The target is a transcriptional regulator from Mesonia.

Target sequence: MVSCSEEKKNLVERLGIQFERELNITPLAARILALLILTPSEGLTFDEITQITGASKSSISTNVNLLLQLKTIDYFTKPGDRKRYFKVTSNYLEINLNENLLKVNRELEIIDSIDQFNRKYEDNQSEKRKIRQLYQEYLRSQQENLKETIKKISKI

Starting minibinder sequence: NDNDYIFLQFMFQNFARFIRRQARLARASASSSADSEEVDELIDELIRRARQNFDQLMREARQ

Backbone model:
């Protein structure tokens, strides 16, 4: 039976491989994210991340900044300590659901604009208008579904 | 046509896969199992409603 530390290293590697593919980020960024997921309550300082990963300080800086920009990680400070402790963003699911809602909203705006333009010239495109209207109805249903779910998640 | 319907089905499946994966990330960072279960239930309901809405749309589109 492997030790707890060895099991954690194996999980970091497997999660890192998955994140690299699914989030389309660098291998190092994916491993930092996986490490922070498996270290949930304490966070890690920049120096601790550097020591654990064995990567250069410049590589860690680049990839931590990437993860911060993607909002997959955040940081905090502790009383009496000026160091930043990095951790996984606590509301990551809510942020991602909101990003999906924004995509739905933008697609609806584009389709509504196409529909308004085509209404001025429409009669020879009635079949495409029906399909477009049905897709609009679906997107509005998804918009409401996402809004309701985000609201419920925010109350946990 | 049938290619449009296949594309819409594919987009729905990708939406569902993406949401389930994001829920897994949130569960890995959850502070308690009760919170994780409540989030999982909300995500399952989101996907269930999305499938119901999509299936209804596809029935209407094929009429």
């Amino acid at each position: 039976m492997v030790s707890c530390s060895e099991e954690k290293k194996n999980l970091v590697e497997r999660l890192g491989i998955q994140f690299e593919r699914e989030l389309n980020i660098t291998p190092l960024a994916a491993r930092i994210l996986a490490l922070l997921i498996l270290t949930p309550s304490e966070g890690l300082t920049f120096d601790e991340i550097t020591q654990i990963t064995g990567a250069s300080k410049s590589s860690i800086s680049t990839n931590v900044n990437l993860l911060l920009q993607l909002k997959t990680i955040d940081y905090f400070t502790k009383p009496g300590d000026r160091k930043r402790y990095f951790k996984v963003t606590s509301n990551y699911l809510e942020i991602n659901l909101n990003e999906n809602l924004l995509k739905v909203n933008r697609e609806l705006e584009i389709i509504d604009s196409i529909d308004q333009f085509n209404r001025k010239y429409e009669d020879n495109q009635s079949e495409k208008r029906k399909i477009r209207q049905l897709y609009q109805e679906y997107l509005r249903s998804q918009q409401e579904n996402l809004k309701e779910t985000i609201k419920k998640i925010s109350k946990i | 046509n049938d290619n449009d319907y296949i594309f819409l089905q594919f987009m729905f499946q990708n939406f569902a896969r993406f949401i389930r994966r994001q829920a897994r990330l949130a569960r890995a960072s959850a502070s308690s199992s009760a919170d994780s279960e409540e989030v999982d239930e909300l995500i399952d309901e989101l996907i269930r409603r999305a499938r119901q809405n999509f299936d209804q749309l596809m029935r209407e589109a094929r009429q």

Every structure and binding effect described here is a computational prediction, not a measurement.

## Variant 1

For V39E + L46V, predicted binding shows a loss relative to the starting design, which remains the running best. The variant has no reliable docked position. Binder L46, in helix 2, originally rests against target N145, L146 and T149, while V39 grazes target L93 and I156. Valine may be too short at 46, or glutamate unwelcome beside those hydrophobic residues.

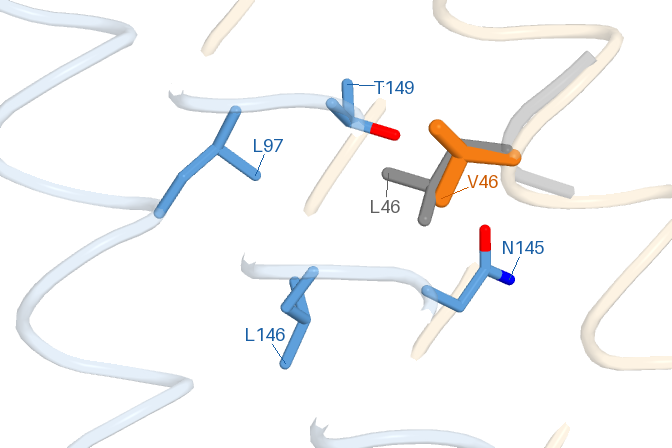
L46V is laid onto the earlier design's pose near target N145, L146 and T149, with the old side chain gray, the new one orange and target residues blue. In every panel, a dashed line is a polar contact in that particular model; the description keeps to bonds found in a majority of the models.

## Variant 2

Relative to the running best, N53Q + L57F makes the predicted interaction much stronger. In binder helix 2, N53 touches target S141; the longer glutamine also reaches Y138 and hydrogen-bonds to N145. Binder L57 meets target Y138, whereas phenylalanine spreads across L134, Y135 and Y138. This broader coverage plausibly outweighs some lost helix 1 contacts. Both mutations carry forward.

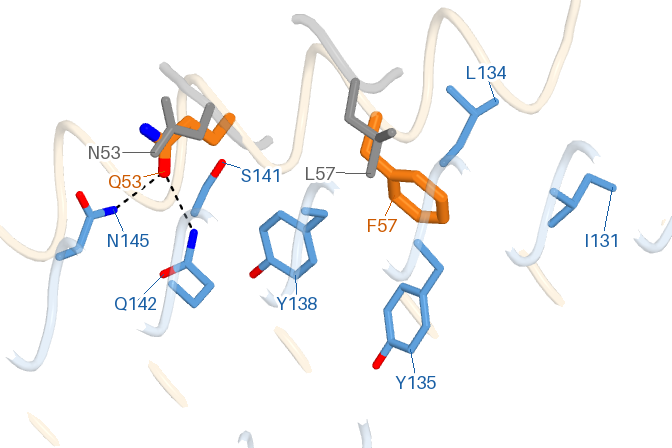
L57F and N53Q are shown with target L134, Y135, Y138, S141 and N145.

## Variant 3

The predicted consequence of I19T + A26V is roughly preserved binding. In helix 1, binder residue 19 makes only glancing contact as isoleucine or threonine, and residue 26 lies against target L93 as alanine or valine. Little changes at either site, and the running best stands.

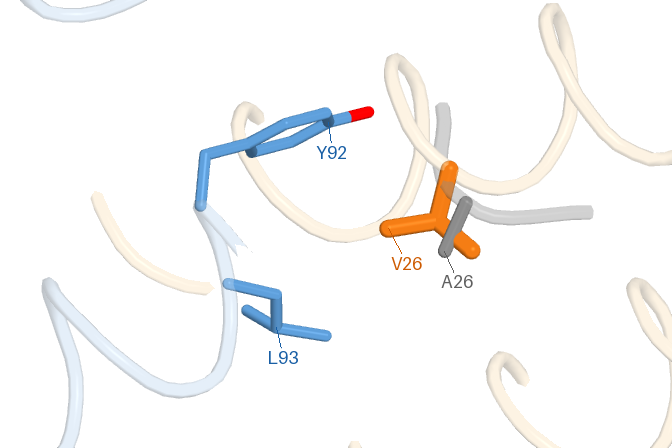
A26V is shown with target Y92 and L93.

## Variant 4

After I19M + A26R + A50L, modelled binding is reduced. Binder M19 settles against target L97, R26 adds a salt bridge to target E94, and L50 presses on target Q142 and N145, which alanine only skims. These added contacts do not explain the loss. None of the mutations is kept.

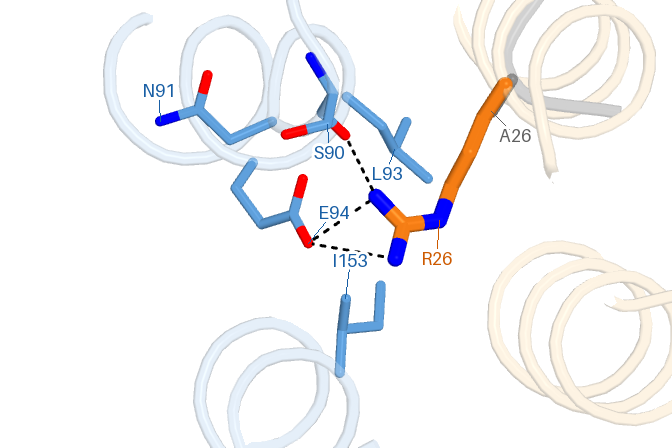
A26R is shown with target L93 and E94.

## Variant 5

When F12Y + Q22D + F57D is introduced, the predicted complex is much weaker, with no dependable arrangement. Binder F57 had covered target L134, Y135 and Y138, and Q22 had hydrogen-bonded to target Y92. Short, charged aspartates are probably poor partners for these largely nonpolar surfaces. Binder F12 only brushed target Y138, but its mutation cannot be excluded as a cause. The variant is dropped.

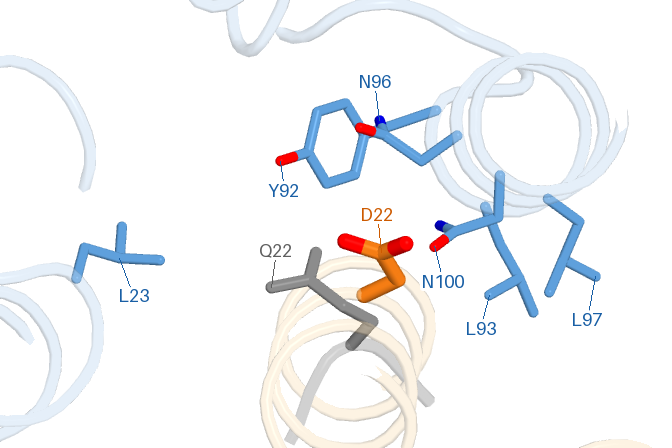
Q22D is shown with target Y92, L93 and N96.

## Variant 6

For A23L + L25V, the prediction is approximate parity with the running best, which stays. Binder residue 23 remains on the fringe of target L93. At binder position 25, valine keeps target F19 and Y92 while exchanging I37 for L23, suggesting that this hydrophobic patch accepts more than one aliphatic shape.

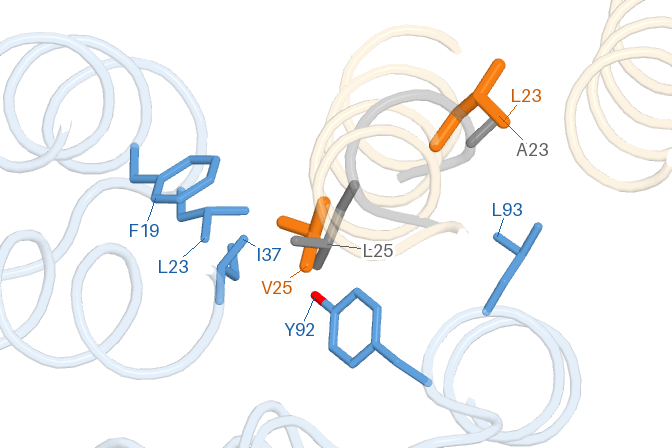
L25V and A23L are shown with target F19, L23, I37, Y92 and L93.

## Variant 7

Relative to the running best, A26L + F54D makes the predicted interaction weaker. Binder L26 reaches target Y92 as well as L93. Binder D54 replaces aromatic packing on target Y138 with a hydrogen bond, and Q53 loses its bond to target N145. The new bond may not repay the cost of stripping water from a carboxylate. Neither mutation is kept.

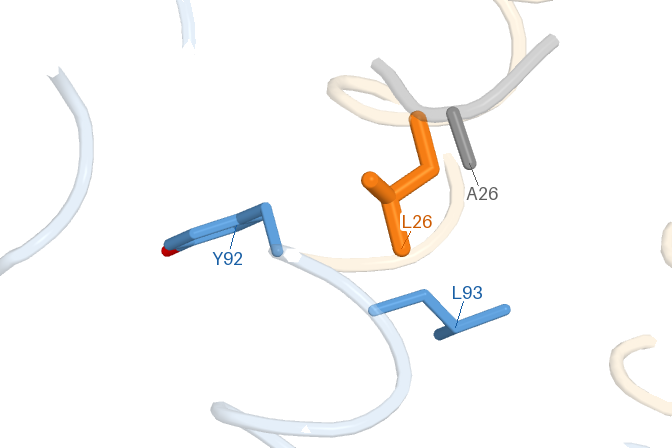
A26L is shown with target Y92 and L93.

## Variant 8

The expected consequence of I43G + L46K + A50N is greatly weakened binding, and no convincing complex emerges. Glycine removes the binder side chain that meets target L93 and may loosen helix 2. Lysine brings charge to the site facing target L146, and asparagine enlarges a marginal contact at binder position 50. Any could contribute, and all are discarded.

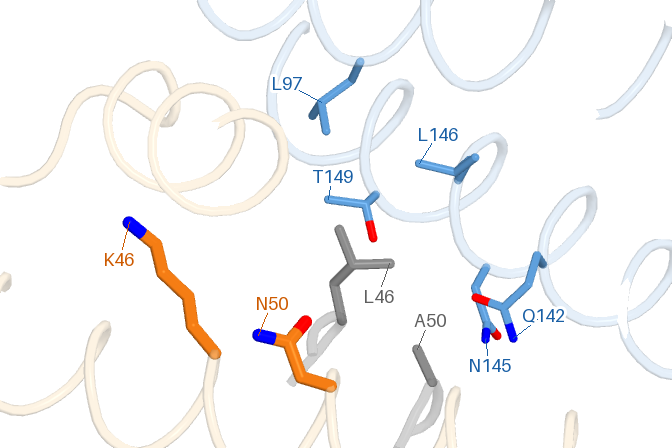
L46K and A50N are laid onto the earlier design's pose near target Q142, N145, L146 and T149.

## Variant 9

After L46D + Q63N, predicted binding is sharply reduced, again without a trustworthy placement. Binder Q63, at the chain's end, hardly reaches target K130, so L46D is the likelier cause. It substitutes a short, charged group for the leucine nestled against target L146 and T149. The running best is unchanged.

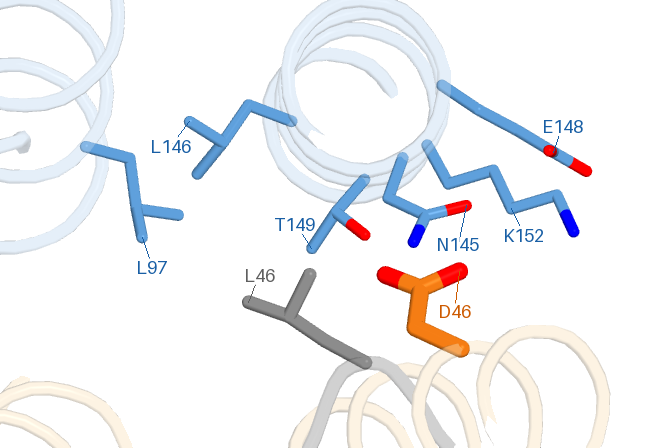
L46D is laid onto the earlier design's pose near target N145, L146, E148 and T149.

## Variant 10

When L42Y + L46V is introduced, the modelled complex is much weaker and its geometry uncertain, so the variant is set aside. Binder L42 normally fits against target K152 and I153, where tyrosine may be too bulky. Valine, lysine and aspartate at 46 all accompany losses, suggesting that both leucine's reach and its hydrophobicity matter, although it is never mutated alone.

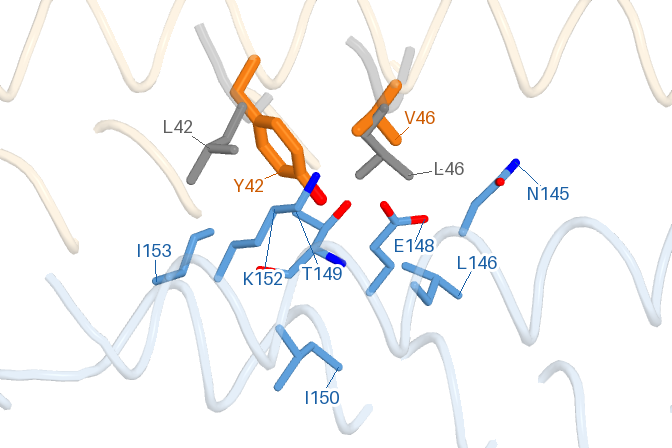
L46V and L42Y are laid onto the earlier design's pose near target L146, T149, K152 and I153.

## Variant 11

For E38L + Q53S, predicted binding is about level with the running best, which is retained. Binder residue 38 contacts target I156 either way. Binder S53 keeps target Y138 and hydrogen-bonds to S141 instead of N145, while binder L46 gains a hydrogen bond to N145 involving the backbone. These replacements may compensate for the shorter side chain.

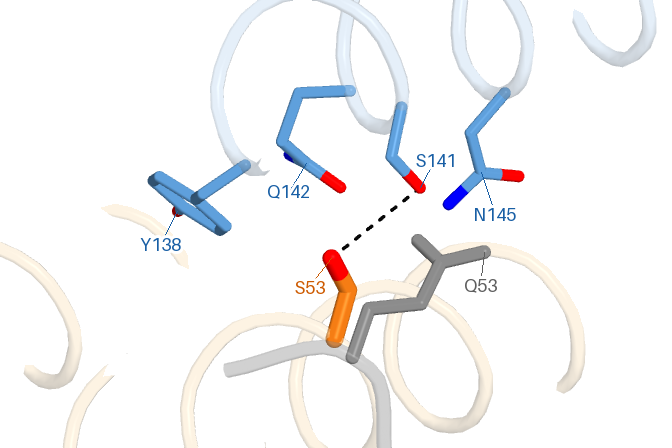
Q53S is shown with target Y138, S141 and N145.

## Variant 12

Relative to the running best, Q22V + V39I makes the predicted interaction stronger. Binder V22 gives up glutamine's hydrogen bond to target Y92 but still lies against Y92 and N96, and adds L93. Binder I39 remains peripheral, now brushing target I153 as well as L93 and I156. Better nonpolar packing around L93 is a plausible reason, and both mutations carry forward.

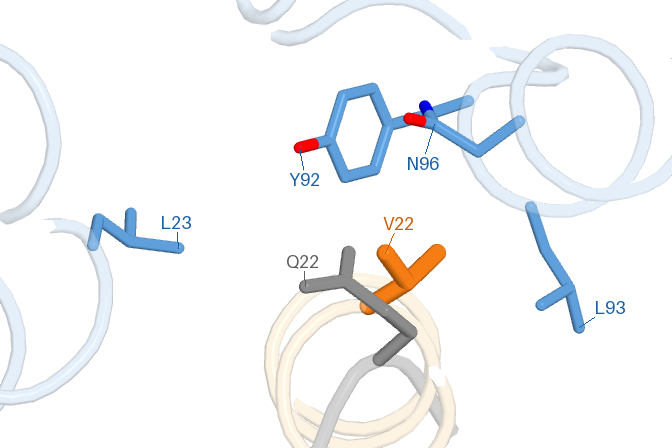
Q22V is shown with target Y92, L93 and N96.

## Variant 13

The predicted consequence of F15Y + L25I + S29N is strengthened binding. Binder residue 15 stays against target N100. Binder I25 keeps target F19, L33 and Y92, trading I37 for L23, and N29 sits firmly on target V88, which serine only grazes. Helix 1 may fit more snugly here, though no single mutation can be credited. This becomes the running best.

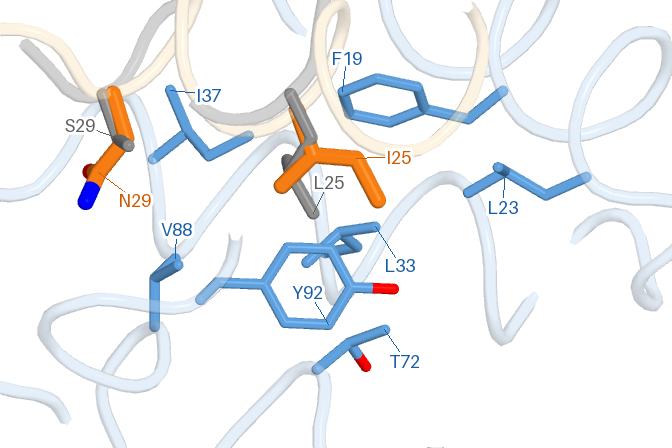
L25I and S29N are shown with target F19, L23, L33, V88 and Y92.

## Variant 14

After Y15F + A28I + N29R, computed binding is reduced. Binder residues 15 and 28 keep their respective partners, target N100 and I37. However, R29 only skims target V88, and binder I25 loses target L33. The larger side chains at 28 and 29 may unsettle this end of helix 1. The variant is not kept.

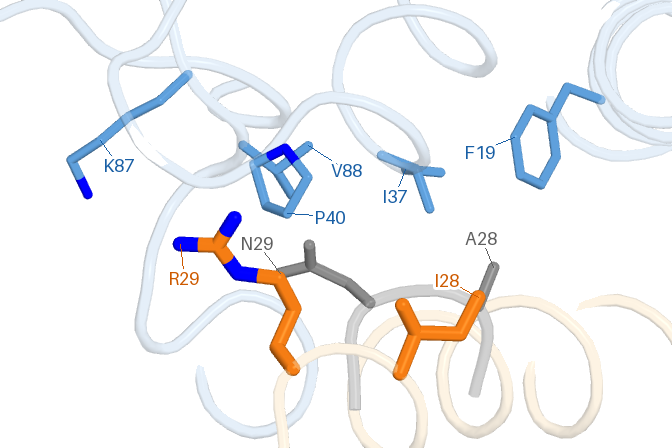
N29R and A28I are shown with target I37 and V88.

## Variant 15

When N29D + R49M is introduced, the predicted complex is much weaker. Binder D29 has no lasting target contact, whereas asparagine rested on V88. Binder M49 still meets target N145 but loses arginine's salt bridge to E148. Relief from the nearby positive charge of target K152 apparently does not offset these losses. The running best stands.

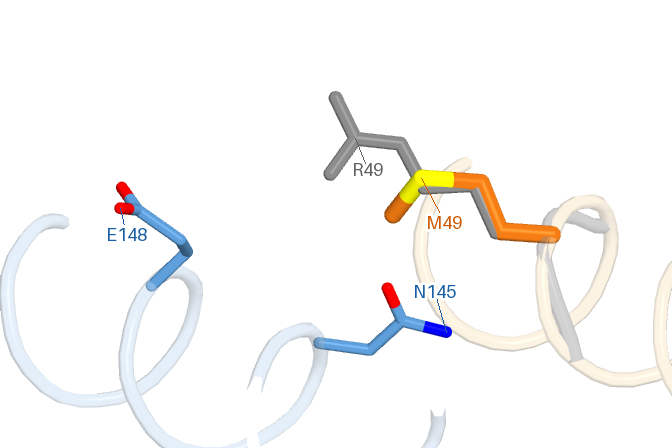
R49M is shown with target N145 and E148.

## Variant 16

For I25L + N29D, the prediction is a large loss relative to the running best. Binder L25 regains target I37 but loses L23 and L33, while D29 only brushes target V88, T89 and S90. The salt bridge to target E22 shifts from binder R24 to R21. Both aspartate variants and the arginine variant loosen the V88 contact, suggesting that charge suits position 29 poorly. Neither mutation is kept.

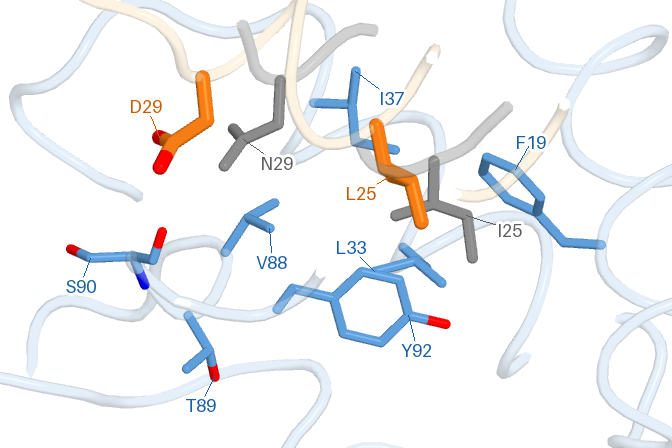
I25L and N29D are shown with target F19, L33, I37, V88 and Y92.

## The overall best design

Variant 13 is the best overall, with predicted binding far stronger than the starting design's and a confidently modelled interface. It carries F15Y + Q22V + L25I + S29N + V39I + N53Q + L57F.

Final sequence: NDNDYIFLQFMFQNYARFIRRVARIARANASSSADSEEIDELIDELIRRARQQFDQFMREARQ

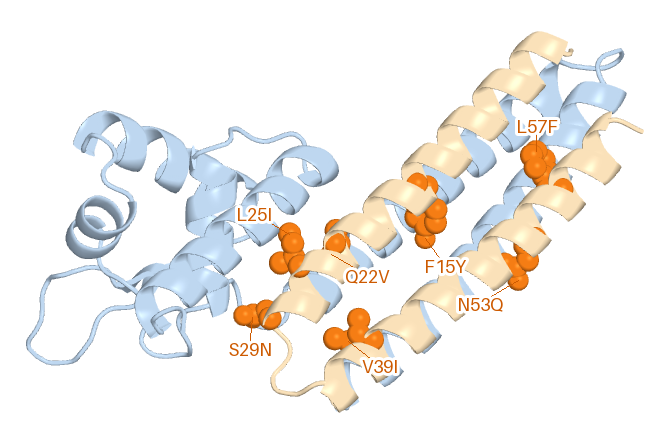
The final complex is shown with the target pale blue, the binder pale orange and side chains that differ from the start as orange spheres.

## What the target wants

On binder helix 1, the predictions favor compact hydrophobic residues: valine at 22 against target Y92 and L93, and isoleucine at 25 against target F19, L23, L33 and Y92. Beside them, they favor neutral asparagine at 29 on target V88, with binder R21 and R24 meeting target E22.

On helix 2, they favor aliphatic side chains at 42, 43 and especially 46, where leucine covers target N145, L146 and T149. The aromatic binder residues F54 and F57 suit the surface around target Y138. Binder R49 pairs with target E148, and position 53 accepts a neutral hydrogen-bonding residue such as glutamine or serine.

Because mutations are always combined, preferences at single positions remain inferences. Taken together, the predictions argue against shortening or charging binder position 46, placing aspartate at 22, 54 or 57, charging 29, or assuming that extra bulk and extra contacts must help.